User: The target is a bacterial cyclophilin-like domain-containing protein: MKINIRVRNEVVTATLIDSKTTQDFISLLPLTLTLEDHANTEKVSDLPRRLSTEDAPSGSDPAVGDIAYYAPWGNLAMYYNDFGYSNGLVILGKIDGDIEALNVPGSVEVTIELRSQ

The starting design is a 94-residue minibinder: MNILSVTVEAVEDWFNVEVLFTVDGKPYLLWMAFNKKPVFIGEDAKTVPTIKNLKTGEERKIIITFKELPEEIRKAVYKELAKAVAEELERLNQ

How does it sit on the target?

Reply: It binds in the model mainly through its strands and loops. Binder W14, N16, W31 and A33 gather around the target loop carrying P72 and W73, while binder V11 and E12 meet target R50. Binder V48, K61 and I63 lie against target F83, and K61 also forms a salt bridge with target E42. All structures and binding changes here are computed predictions, not laboratory measurements.

User: Is binding enhanced by the K26I, P38E, I41N variant?

Reply: Yes, predicted binding is enhanced, and this becomes the reference, the design that carries forward. In the binder's first helix, E38 brushes target S58, where proline had no lasting contact. Positions 26 and 41 stay off the target, so the contacts explain little.

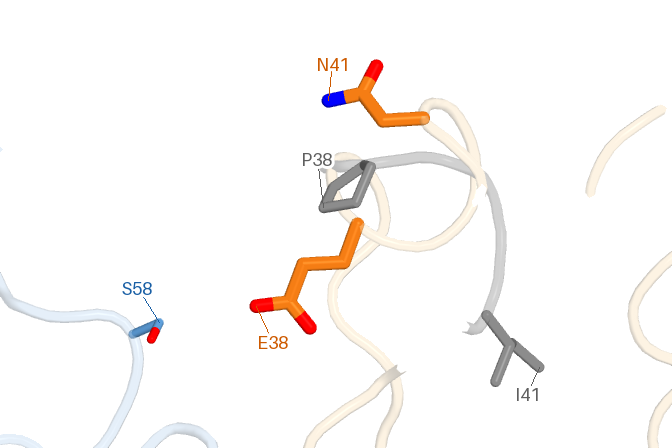
P38E and I41N are shown with target S58, with old side chains gray, new ones orange and target residues blue. Throughout, dashed lines are the polar contacts of just the one model drawn; the text counts only contacts that most of the models share.

User: Does adding W31L and K75E strengthen or weaken the complex?

Reply: It strengthens the modelled complex, and both mutations are kept. On strand 3, leucine rests against target W73 as tryptophan did, while position 75 makes no contact. Elsewhere, binder E12 gains a salt bridge to target R50, and binder T50 a hydrogen bond to target H38. A smaller residue at 31 may let the sheet settle better.

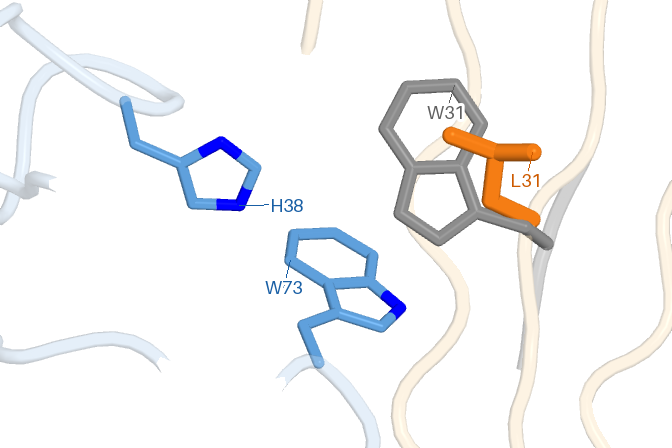
W31L is shown with target H38 and W73.

User: What are R60F and A76E likely to do to binding?

Reply: They likely enhance it, and both join the reference. Position 60 on strand 5 only grazes target A39 with either side chain, and 76 in helix 2 is off the interface. Binder E38 gains a hydrogen bond to target N87 as binder A33 loses its backbone bond there, so the benefit may be indirect.

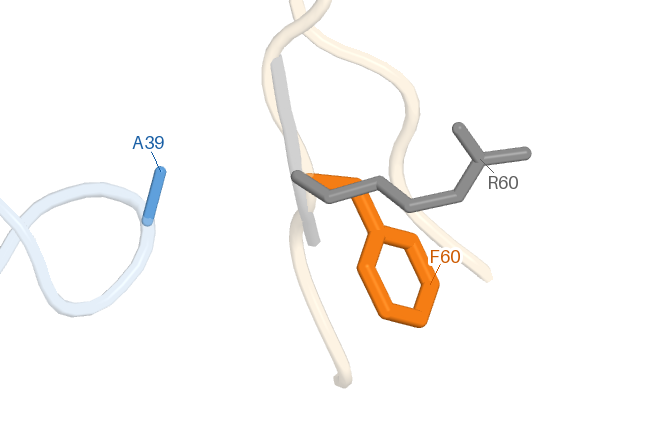
R60F is shown with target A39.

User: What would you expect L31K and N93L to do to binding strength, if anything?

Reply: They probably strengthen it, and both carry forward. Lysine takes over leucine's contact with target W73, and position 93 never engages the target. Lysine can lay its hydrocarbon stem and positive charge against an aromatic ring, which might help, but neither mutation is tested alone.

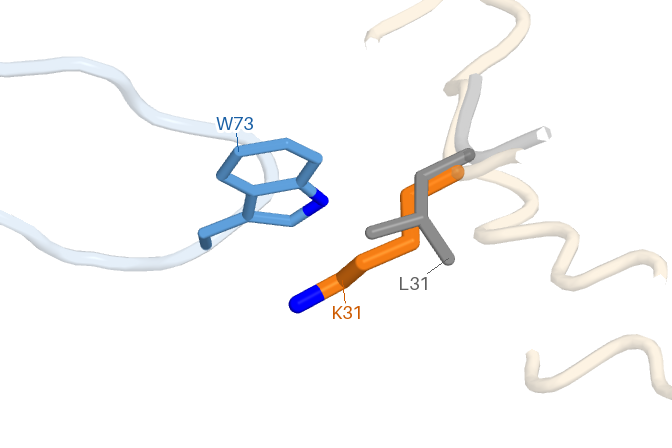
L31K is shown with target W73.

User: Can the E12R, K46M, K61E variant out-bind the reference?

Reply: No, it is predicted to fall far short, so the reference stands. R12 loses the salt bridge to target R50, and M46 the backbone hydrogen bond to target N87. On strand 5, E61 puts a negative charge beside target E42, where lysine was paired. Turning attraction into repulsion plausibly accounts for much of the loss.

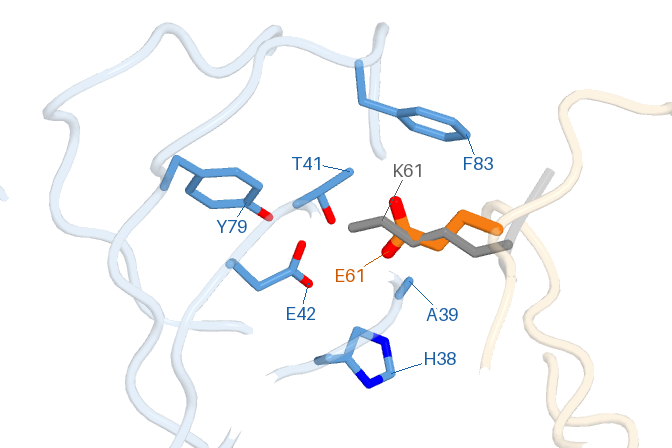
K61E is shown with target H38, A39, T41, E42, Y79 and F83.

User: Is binding enhanced by V11F with E12D?

Reply: No, predicted binding is diminished, and neither is kept. F11 on strand 1 leans on target R50 as valine did, but D12 in the adjoining loop loses the salt bridge. Aspartate keeps the charge but is one carbon shorter, which suggests that reach matters.

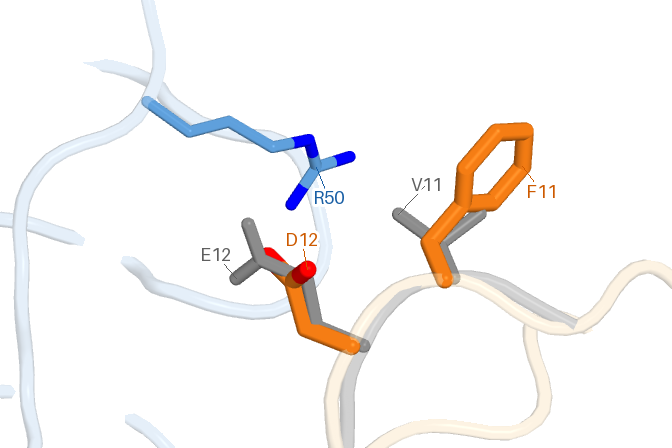
V11F and E12D are shown with target R50.

User: Do E38P, N41P and K55E strengthen or weaken the complex?

Reply: They weaken it greatly in the prediction and are dropped. P38 cannot make glutamate's hydrogen bond to target N87, and the returning backbone bond from binder A33 apparently does not compensate. Positions 41 and 55 make no lasting contact either way, though the prolines may distort helix 1.

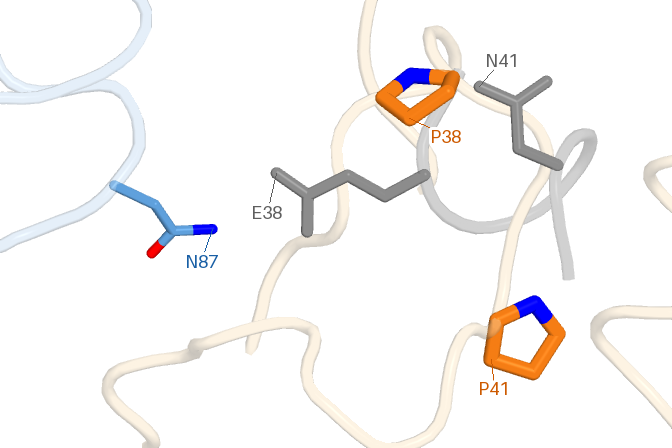
E38P and N41P are shown with target N87.

User: What is K31W with E38P likely to do?

Reply: It likely diminishes binding sharply, so the reference is unchanged. Both mutations restore starting residues. W31 still meets target W73, and binder K46 gains contact with target Y85, but P38 again gives up the bond to target N87. That shared loss points to position 38, although the bulkier W31 may contribute.

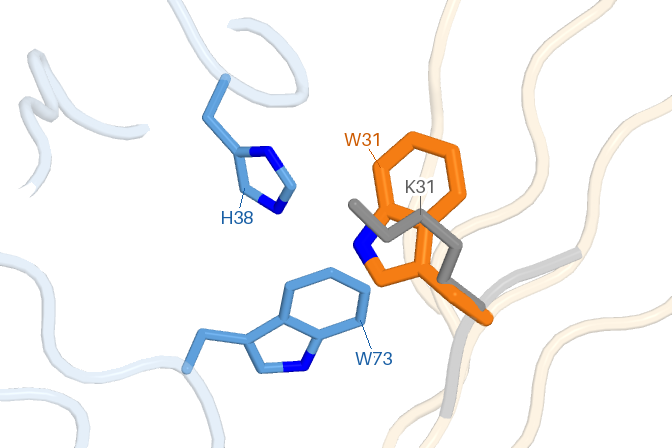
K31W is shown with target H38 and W73.

User: What would you expect from E38Q, E59R and K61Y?

Reply: They probably weaken binding a great deal and are not kept. Q38 preserves the hydrogen bond to target N87. On strand 5, R59 trades hydrogen bonds with target H38 and the A39 backbone for a salt bridge to target E36. Y61 bonds to target T41 but loses the salt bridge to target E42. Binder K46 and T50 lose their hydrogen bonds too, so the new pairings seem poor substitutes.

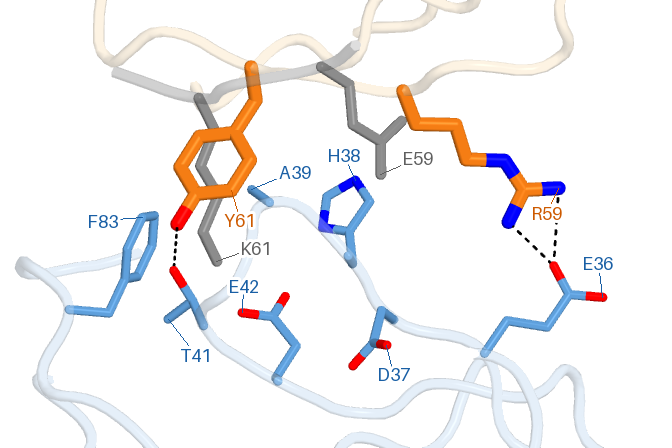
K61Y and E59R are shown with target E36, D37, H38, A39, T41, E42 and F83.

User: Can the K46H, F60K, V85Y variant out-bind the reference?

Reply: No, its predicted binding falls short, and it is set aside. H46 retains the loop's backbone bond to target N87 but no longer nestles against it, and binder E38 loses its bond there. Position 60 still only skims target A39, and 85 stays clear. A looser hold on target N87 may be the cause.

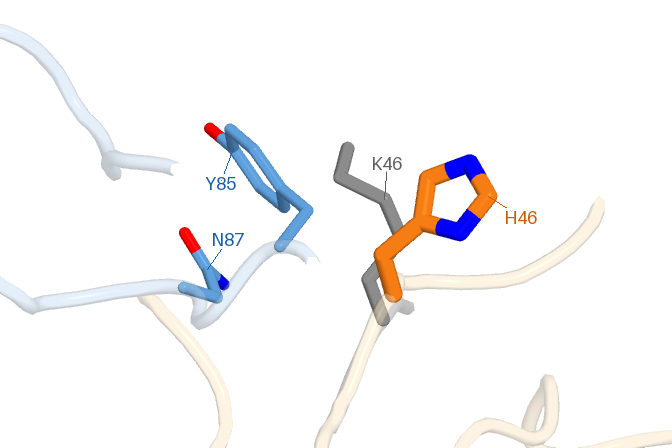
K46H is shown with target Y85 and N87.

User: Is binding enhanced by D13L, M32R and K46R?

Reply: No, it is predicted to be greatly diminished, and the reference stays. In the reference, binder D13 and M32 lightly touch target T53 and W73 respectively, and binder K46 holds target N87. The variant cannot be placed reliably on the target, so there are no new contacts to explain the result.

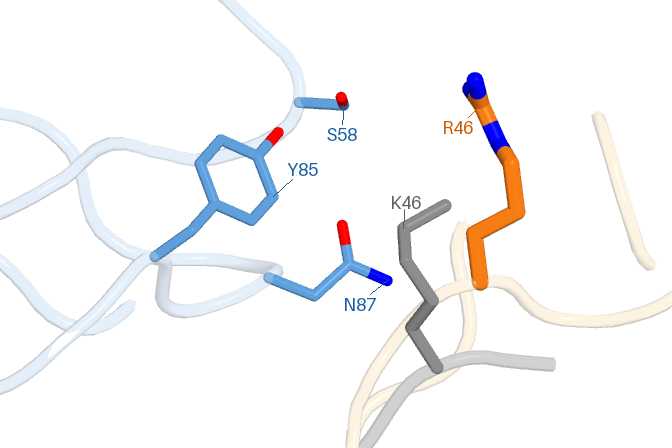
K46R is shown with target S58, Y85 and N87, with the variant laid onto the reference's pose.

User: Does N16V with K61I strengthen or weaken the complex?

Reply: It weakens the modelled complex severely and is discarded. On strand 2, valine cannot reproduce asparagine's hydrogen bond to the backbone of target P72. I61 still touches target A39 and F83 but has no charge for target E42. The salt bridge from binder E12 also goes. Nonpolar contact alone seems insufficient at these positions.

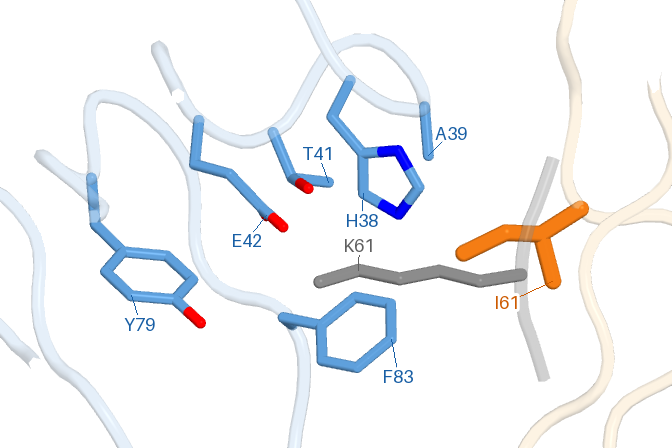
K61I is shown with target H38, A39, T41, E42, Y79 and F83.

User: What are E38H and K61F likely to do?

Reply: They likely diminish binding substantially, so neither stays. H38 on the binder scarcely reaches target N87. F61 covers target A39, T41 and F83 as lysine did, but without the salt bridge, and binder T50 and E59 lose their hydrogen bonds to target H38. The missing polar contacts are the probable cost.

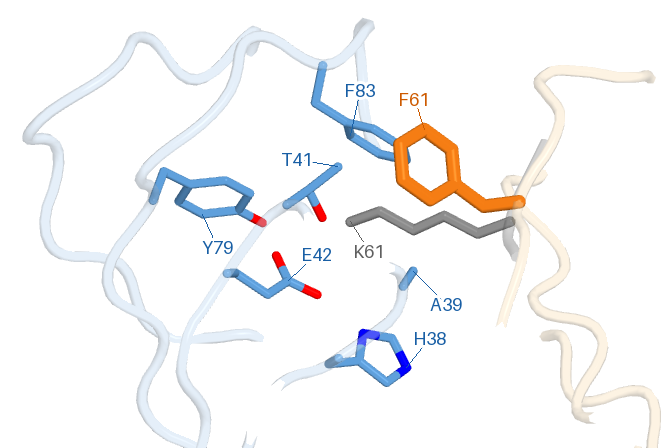
K61F is shown with target H38, A39, T41, E42, Y79 and F83.

User: What would you expect E59H, K61I and I63E to do?

Reply: They probably weaken binding by a wide margin, leaving the reference in place. H59 touches target H38 without glutamate's hydrogen bonds, and I61 cannot pair with target E42. In the loop after strand 5, E63 abandons isoleucine's contact with target F83 and G84, a patch that presumably suits a nonpolar side chain.

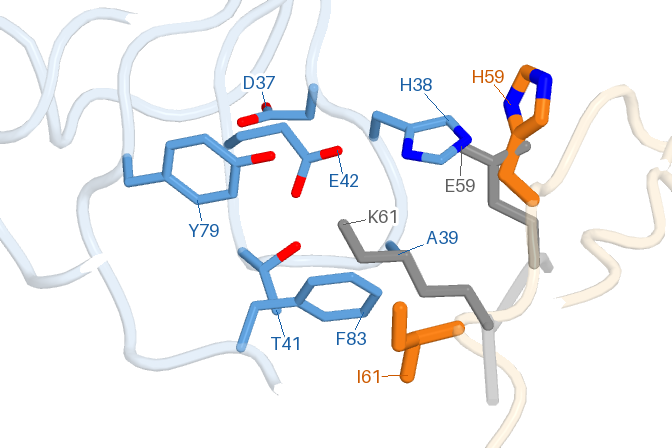
K61I and E59H are shown with target D37, H38, A39, T41, E42, Y79 and F83.

User: Can the K61L, I63N variant out-bind the reference?

Reply: No, it is computed to fall well behind and is not adopted. L61 loses the salt bridge to target E42, and polar N63 leaves target F83 and G84. Binder V48 also comes away from target F83 and S86, suggesting that this whole hydrophobic cluster loosens.

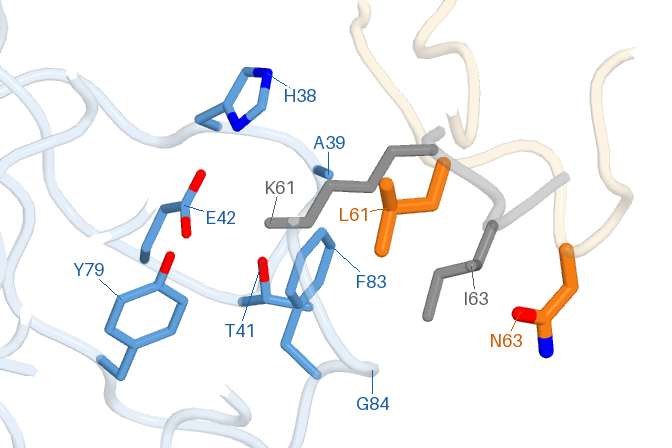
K61L and I63N are shown with target H38, A39, T41, E42, Y79, F83 and G84.

User: Is binding enhanced by V11L, N16I and K61R?

Reply: No, predicted binding is greatly diminished, and none is kept. R61 preserves the salt bridge to target E42 and adds a hydrogen bond to target H38. However, I16 loses the bond to the target's P72 backbone, L11 only grazes target R50, and binder E12 loses its salt bridge. Keeping the charge at 61 is not enough here, though arginine's own effect is not isolated.

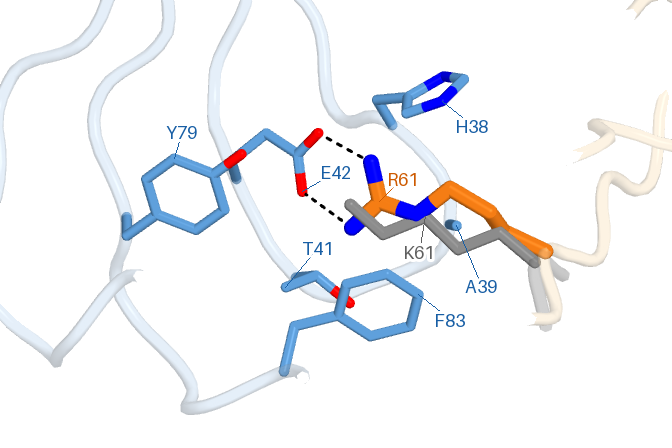
K61R is shown with target H38, A39, T41, E42, Y79 and F83.

User: Which design is best overall?

Reply: The fourth variant is, with predicted binding far better than the start. It carries K26I, W31K, P38E, I41N, R60F, K75E, A76E and N93L.

Its sequence is: MNILSVTVEAVEDWFNVEVLFTVDGIPYLLKMAFNKKEVFNGEDAKTVPTIKNLKTGEEFKIIITFKELPEEIREEVYKELAKAVAEELERLLQ

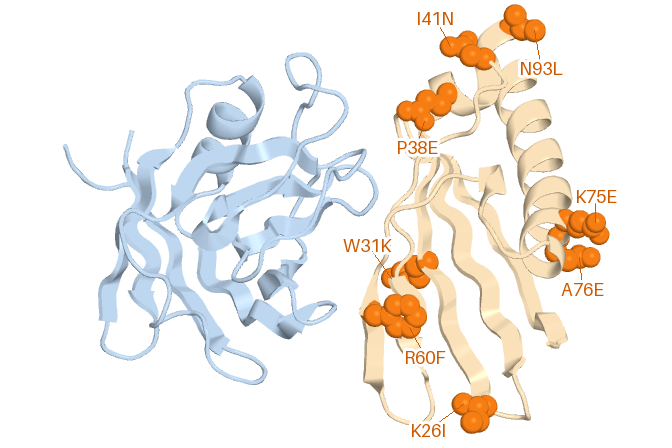
The final complex is shown with the target pale blue, the binder pale orange and side chains that differ from the start as orange spheres.

User: What does this target want from a binder?

Reply: The predictions favor nonpolar contact framed by well-placed polar partners. Binder K61 appears central, with its stem against target F83 and its charge paired with target E42. Every variant replacing it fares far worse, though each carries other mutations too. Nonpolar binder V48 and I63 flank target F83, binder W14 and A33 cover target P72, and lysine at binder 31 suits target W73.

The favored polar partners are binder E12 for target R50, binder N16 for the target's P72 backbone, binder T50 and E59 for target H38, and binder E38 and K46 for target N87. The predictions argue against reversing or removing the charge at binder 61, shortening or reversing the acid at 12, and placing proline at 38, nonpolar residues at 16 or polar ones at 63.